Engineer: How does a nanobody grip a surface where acidic side chains surround a tryptophan and other nonpolar residues? The target is a DUF4259 domain-containing protein from Actinomycetes.

Target sequence: MGAWGSGPFENDGAGDLIASIGHGDFTFESAEWAFEDDYLEVDGGQIAVALLELVLIVRADRKRDPAVEELALDAFADALTSERLTWLIEMVERTIASTDSELFELWDEQGPEELAAWRIPVVDGLEDLRVLSV

Starting nanobody: QVQLVESGGGLVQAGGSLRLSCAASGRTDDIKAIGWFRQAPGKERDIVAAIKLSRGRTYYADSVKGRFTISRDNAKNTVYLQMNSLKPEDTAVYYCNALKSFIFGARSIDSWGQGTQVTVSS

This is the structural model for those sequences.
Amino acid sequence: MGAWGSGPFENDGAGDLIASIGHGDFTFESAEWAFEDDYLEVDGGQIAVALLELVLIVRADRKRDPAVEELALDAFADALTSERLTWLIEMVERTIASTDSELFELWDEQGPEELAAWRIPVVDGLEDLRVLSV
Amino acid sequence: QVQLVESGGGLVQAGGSLRLSCAASGRTDDIKAIGWFRQAPGKERDIVAAIKLSRGRTYYADSVKGRFTISRDNAKNTVYLQMNSLKPEDTAVYYCNALKSFIFGARSIDSWGQGTQVTVSS
Repeated sequence: MGAWGSGPFENDGAGDLIASIGHGDFTFESAEWAFEDDYLEVDGGQIAVALLELVLIVRADRKRDPAVEELALDAFADALTSERLTWLIEMVERTIASTDSELFELWDEQGPEELAAWRIPVVDGLEDLRVLSV
Repeated sequence: QVQLVESGGGLVQAGGSLRLSCAASGRTDDIKAIGWFRQAPGKERDIVAAIKLSRGRTYYADSVKGRFTISRDNAKNTVYLQMNSLKPEDTAVYYCNALKSFIFGARSIDSWGQGTQVTVSS
């Protein structure tokens, strides 16, 4: 799955997102394209979880992960709208669902303890995001 | 490595059609999508359309939706951009490129081919 840990930035999908933001190329329209299929590929799931963490960093004073310490987030933060937060809630919900999520399936194959270690922090972050989206 | 060669550009009157080809050679097993980009004089290179290599899902920039169609012929290892109802503002050099990620942008791509010129006269 192109991952070296269960953290939000410990994977190839997050790496691609960070690079896109760092180059000034990121748009929410490009991210939305990753999620247009009914079956969510692992890269899409990784992007959704990474986006969740970035939103919490810029809107909820989440401590910056070392992986994004040098990343300029002003443009990303300025692009956040209520509609985009609502969209992200839905994409994270898809990512952690037991069906049609390749990322969930891959963590589930590791066993219930590894699945929980990945999933519980994402569920907690999703609740914080729901508070922000009102 | 994958190599991509654009062709099919030309001069066409407004309202006309052209089909661009992006012929791929080399190894394609590490790319997620192929995208078409365009650069008009004095402007930055912008995404036009993209197609996922897995299930063929497509993306279109708003400026071309309903007029352009991206498609793929796996047997020929070629991606096409059918451009209908062409307008003078579609005049640009068109490029194709490989995307290793579904997050895409021109500035994240480190190399480009020569492209193919499309000129739409009024």

Analyst: The structures are modelled, so every binding effect is a prediction rather than a measurement. Numbering is sequential along each chain. Initially, the binder's CDR2 and CDR3 loops flank target Trp33.

Engineer: In CDR3, Phe102 touches target Trp33, Ala34, Glu41 and Asp43. Is p.Phe102Val affinity-enhancing, affinity-reducing or affinity-neutral?

Analyst: Predicted affinity-enhancing, making this the current lead. Valine loses the Glu41 contact but gains a backbone hydrogen bond to Trp33, perhaps because a smaller side chain lets the loop settle.

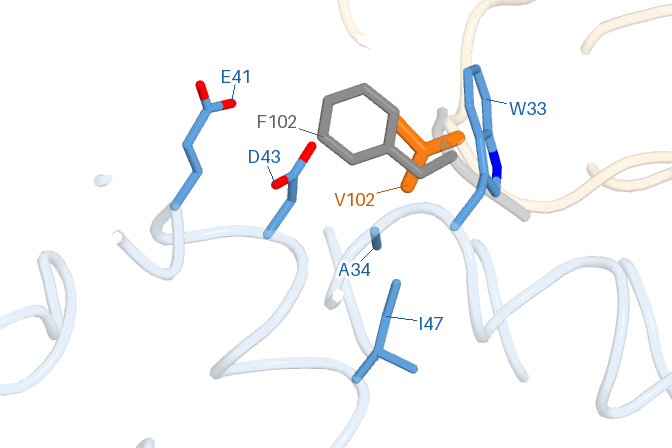
The p.Phe102Val swap, old side chain gray and new orange, with target Trp33, Ala34, Glu41 and Asp43 in blue. These views use one predicted model apiece and draw its polar contacts as dashes; the text goes by what most predictions agree on, which may be fewer bonds.

Engineer: CDR2's Lys52 touches target Trp33 and pairs with Glu41; CDR3's Ala106 meets target Asp16. Does p.Lys52Thr/p.Ala106Leu favour binding or disfavour it?

Analyst: The prediction strongly disfavours it, and no reliable pose emerges. Losing the salt bridge may matter, but neither swap is isolated.

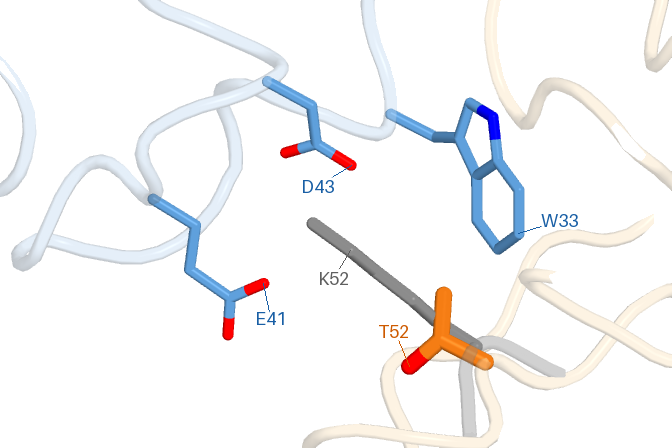
The p.Lys52Thr swap overlaid on the earlier pose, near target Trp33, Glu41 and Asp43.

Engineer: Binder Ala50 and Tyr59 touch target Trp33, Ser101 hydrogen-bonds to target Asp16, and Ile103 meets target Ile47. What does p.Ala50Lys/p.Tyr59Trp/p.Ser101Asn/p.Ile103Arg do?

Analyst: It greatly weakens predicted binding, leaving placement uncertain. Long, charged side chains may suit those nonpolar contacts poorly.

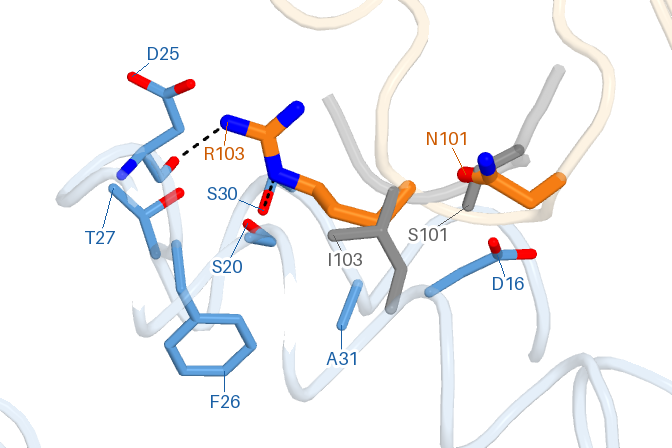
The p.Ile103Arg/p.Ser101Asn swaps with target Asp16, Phe26 and Ala31.

Engineer: The backbone of CDR3's Gly105 hydrogen-bonds to target His23. Should I expect p.Gly105Asp to leave binding intact or change it?

Analyst: Expect it roughly intact; the current lead stays. Aspartate hydrogen-bonds to target Ser20 and His23, and binder Arg107 gains a salt bridge to target Asp25. Repulsion between the new aspartate and Asp25 may offset these gains.

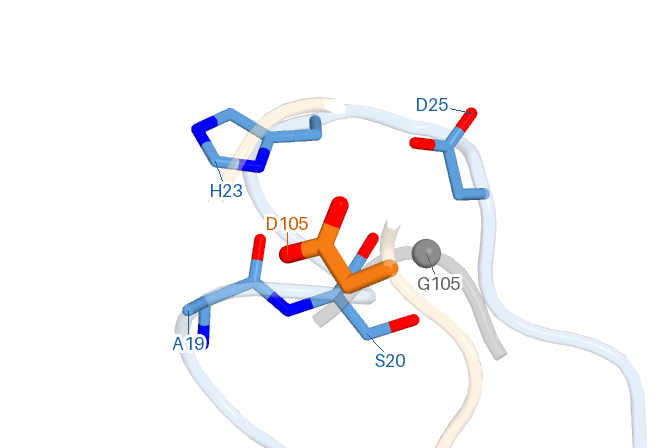
The p.Gly105Asp swap beside target Ser20, His23 and Asp25.

Engineer: Binder Val102 contacts target Trp33, Ala34 and Asp43. How would you categorise p.Val102Ile?

Analyst: Affinity-neutral in the prediction, so valine stays. Isoleucine also reaches target Ile47, but its extra carbon apparently adds little.

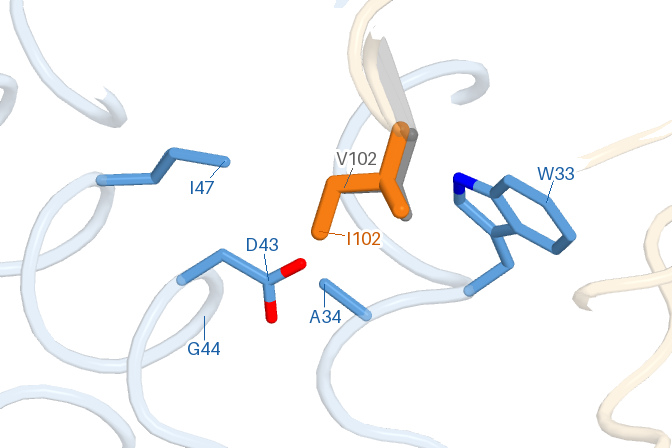
The p.Val102Ile swap near target Trp33, Ala34, Asp43 and Ile47.

Engineer: Binder Lys52 still meets target Trp33 and Glu41. Does p.Lys52Arg favour binding or disfavour it?

Analyst: Neither, as modelled, and lysine stays. Arginine keeps both contacts and adds a salt bridge to target Asp43. Either long, positive side chain seems to serve.

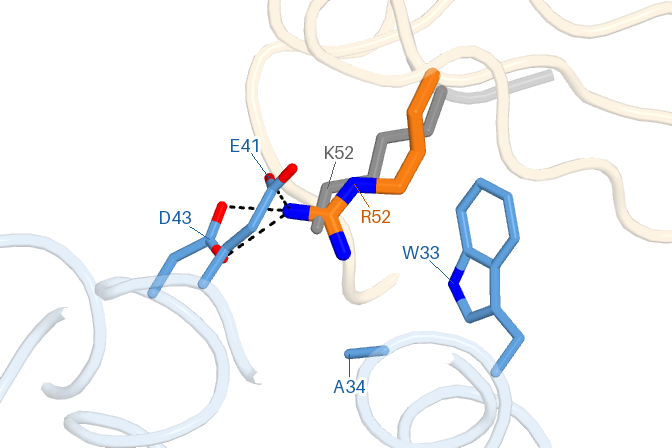
The p.Lys52Arg swap with target Trp33, Glu41 and Asp43.

Engineer: In CDR2, Arg55 touches target Tyr39 and pairs with Glu41, while Arg57 pairs with target Glu36 and Asp37. What does p.Arg55Phe/p.Arg57Thr do?

Analyst: It greatly strengthens predicted binding and becomes the current lead. Phenylalanine lies against target Asp37, Tyr39 and Glu41; threonine hydrogen-bonds to Asp37. Aromatic packing and a short polar contact may outweigh flexible salt bridges that compete with water, though the credit cannot be divided.

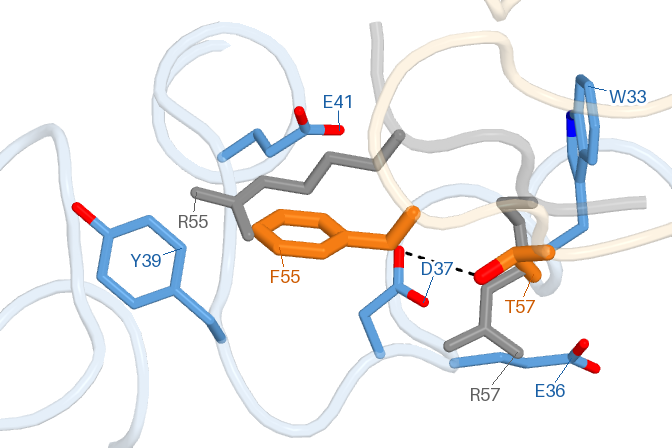
The p.Arg55Phe/p.Arg57Thr swaps beside target Glu36, Asp37, Tyr39 and Glu41.

Engineer: Binder Lys52 now bridges target Asp37 and Glu41. Binder Ser101 and Ala106 meet target Asp16, and Val102 touches target Trp33 and Ala34. Should p.Lys52Glu/p.Ser101Ile/p.Val102Asn/p.Ala106Gly change binding?

Analyst: Expect a large change for the worse, with no dependable pose. Glutamate among target acids is a plausible cause, although the other swaps may contribute.

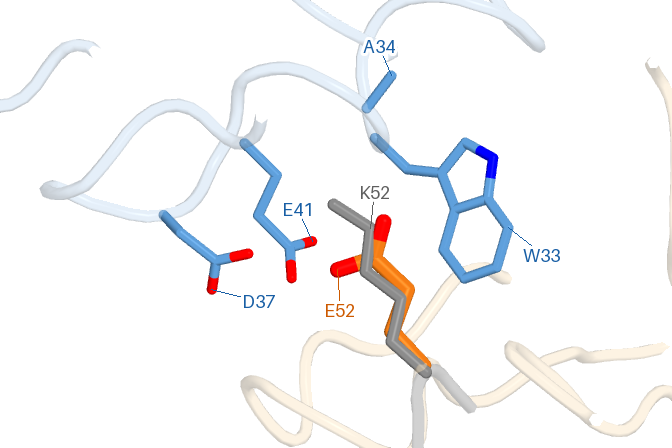
The p.Lys52Glu swap overlaid on the earlier pose, near target Trp33, Asp37 and Glu41.

Engineer: Binder Tyr59 touches target Ser30 and Trp33; Ile103 meets target Asp16, Ala31 and Ile47. Binder Asp30 and Ser108 lack steady contacts. Categorise p.Asp30Gly/p.Tyr59Lys/p.Ile103Leu/p.Ser108Gly.

Analyst: Predicted affinity-enhancing; all four swaps join the current lead. Lysine keeps Trp33 and pairs with target Glu32 and Glu36, while leucine preserves isoleucine's contacts. Binder Thr57 and Leu99 gain contacts with Trp33, though some hydrogen bonds elsewhere disappear. The new charge pairing may help, but this step does not isolate it.

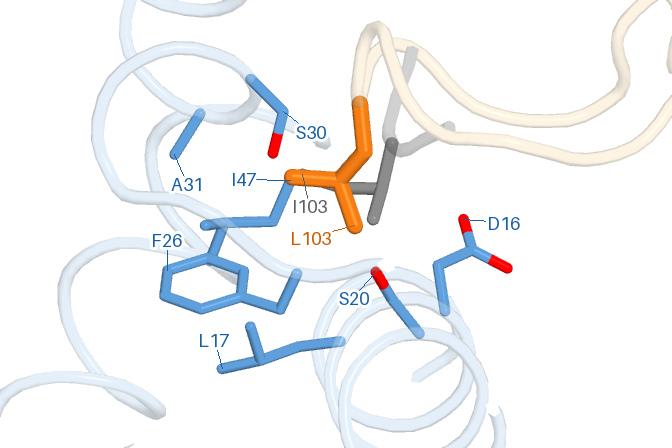
The p.Ile103Leu swap among target Asp16, Ala31 and Ile47.

Engineer: Binder Thr58 grazes target Trp33 and Glu36. Binder Phe104 rests on target Ser30 and Trp33, sharing a backbone hydrogen bond with Ser30. Does p.Thr58Ser/p.Phe104Tyr favour binding or disfavour it?

Analyst: The prediction disfavours it. Both positions keep their contacts, which explains little, but binder Leu99 loses target Trp33, suggesting a subtle shift.

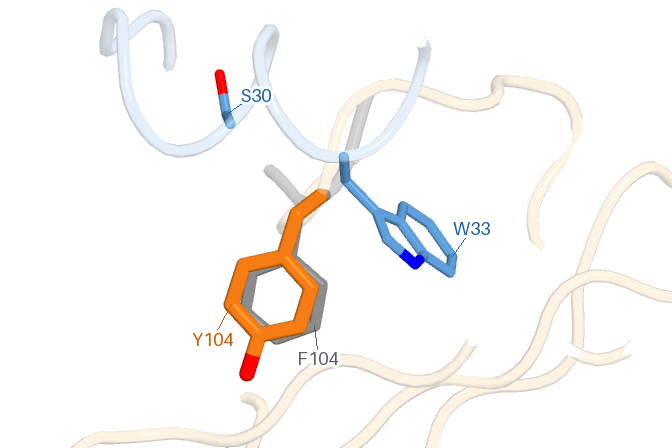
The p.Phe104Tyr swap beside target Ser30 and Trp33.

Engineer: Binder Lys59 pairs with target Glu32 and Glu36, and Val102 touches target Ala34. Binder Lys100 grazes target Asp16, and Gly105 brushes target Asp25 and Ser30. What does p.Lys59Tyr/p.Lys100Asn/p.Val102Pro/p.Gly105Asp do?

Analyst: It greatly weakens predicted binding. Tyrosine keeps only target Trp33, asparagine skims target Asp43, proline adds nonpolar contacts, and aspartate approaches Asp25. Lost salt bridges, repulsion or a constrained loop could each contribute.

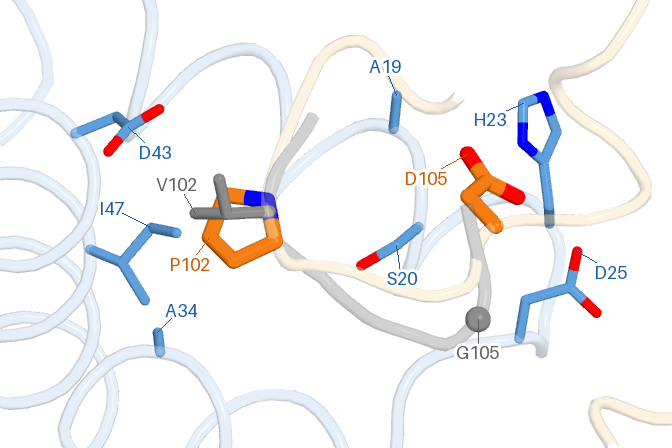
The p.Val102Pro/p.Gly105Asp swaps with target His23, Asp25, Ala34 and Ile47.

Engineer: With binder Gly105 just brushing target Asp25 and Ser30, should p.Gly105Asp alone change binding?

Analyst: Expect it intact, so glycine stays. Aspartate hydrogen-bonds to target Ser20, Ser30 and the Phe26 backbone, perhaps just repaying the cost of shedding water. The previous loss therefore probably involves the other swaps.

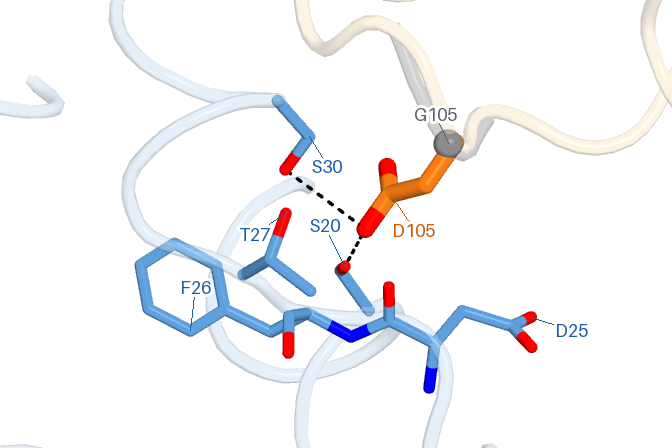
The p.Gly105Asp swap near target Ser20, Asp25, Phe26 and Ser30.

Engineer: Binder Phe55 covers target Asp37, Tyr39 and Glu41. Binder Lys59 has its salt bridges, Gly105 its faint contacts, and Ala106 no steady partner. Categorise p.Phe55Arg/p.Lys59Tyr/p.Gly105Asp/p.Ala106Val.

Analyst: Predicted affinity-reducing. Arginine retains only Tyr39, and tyrosine cannot form the salt bridges. New hydrogen bonds, including aspartate's to target His23 and the valine backbone's to target Asp25, apparently fail to compensate.

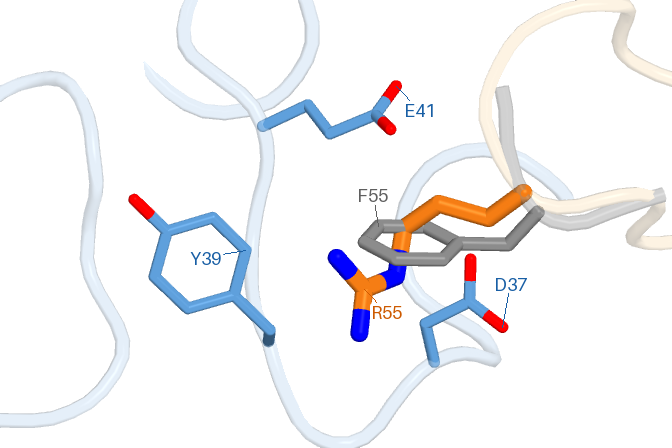
The p.Phe55Arg swap beside target Asp37, Tyr39 and Glu41.

Engineer: Binder Leu103 nestles against target Asp16, Ala31 and Ile47. Does p.Leu103Pro favour binding or disfavour it?

Analyst: The prediction strongly disfavours it and offers no trustworthy pose. Proline probably removes nonpolar reach and distorts CDR3.

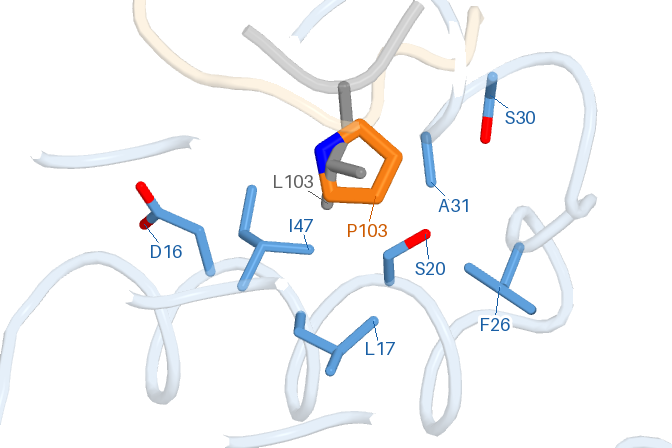
The p.Leu103Pro swap with target Asp16, Ala31 and Ile47.

Engineer: CDR2's Ser54 hydrogen-bonds to target Glu41, and binder Phe104 still meets target Ser30 and Trp33. What does p.Ser54Asn/p.Phe104Tyr do?

Analyst: It greatly weakens predicted binding. Those contacts persist, while binder Leu99 again loses Trp33. The recurring tyrosine is suspect but never isolated, and the contacts do not explain so large a drop.

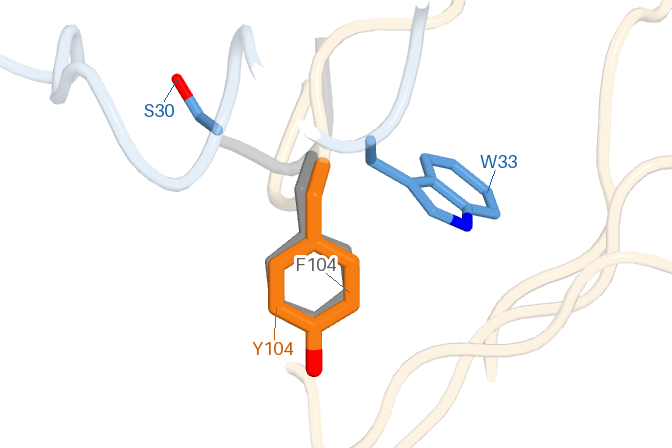
The p.Phe104Tyr swap near target Ser30 and Trp33.

Engineer: Binder Ile51 skims target Trp33, and Phe55 spans target Asp37, Tyr39 and Glu41. Should p.Ile51Leu/p.Phe55Ile leave binding intact or change it?

Analyst: Expect a change for the worse. The new isoleucine reaches only Asp37, and binder Leu99 loses Trp33. The ring's broad face may be what is missing.

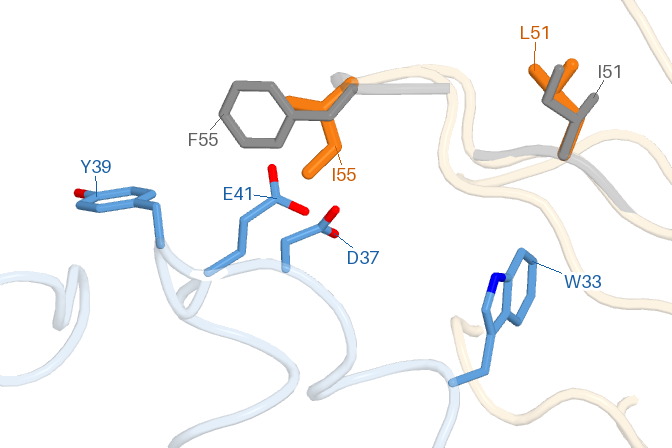
The p.Ile51Leu/p.Phe55Ile swaps with target Trp33, Asp37, Tyr39 and Glu41.

Engineer: Which design is best overall?

Analyst: The one carrying p.Asp30Gly/p.Arg55Phe/p.Arg57Thr/p.Tyr59Lys/p.Phe102Val/p.Ile103Leu/p.Ser108Gly. Its predicted binding is far better than the start's, with a confidently modelled interface.

Final sequence: QVQLVESGGGLVQAGGSLRLSCAASGRTDGIKAIGWFRQAPGKERDIVAAIKLSFGTTKYADSVKGRFTISRDNAKNTVYLQMNSLKPEDTAVYYCNALKSVLFGARGIDSWGQGTQVTVSS

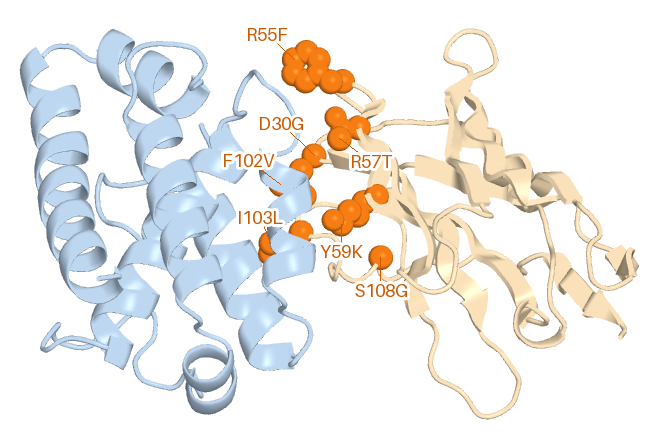
The final complex, target pale blue and binder pale orange, with side chains that differ from the start as orange spheres.

Engineer: What does this target want from a binder?

Analyst: The predictions favour surrounding target Trp33 with binder Ala33, Ala50, Leu99, Phe104 and the side chains of Lys52 and Lys59. They favour selectively placed positive charge: binder Lys32, Lys52 and Arg107 face target Asp43, Asp37 and Asp25 respectively, while Lys59 faces target Glu32 and Glu36. Arginine also serves at 52.

In CDR2, they favour an aromatic ring at 55 between small hydrogen-bonding residues at 54 and 57. In CDR3, they favour valine or isoleucine at 102 and leucine or isoleucine at 103.

They argue against proline at binder 103 and, less certainly because those swaps come in groups, against arginine there, tyrosine at 104, or losing the positive charge at 52 or 59. Extra contacts alone do not ensure better predicted binding.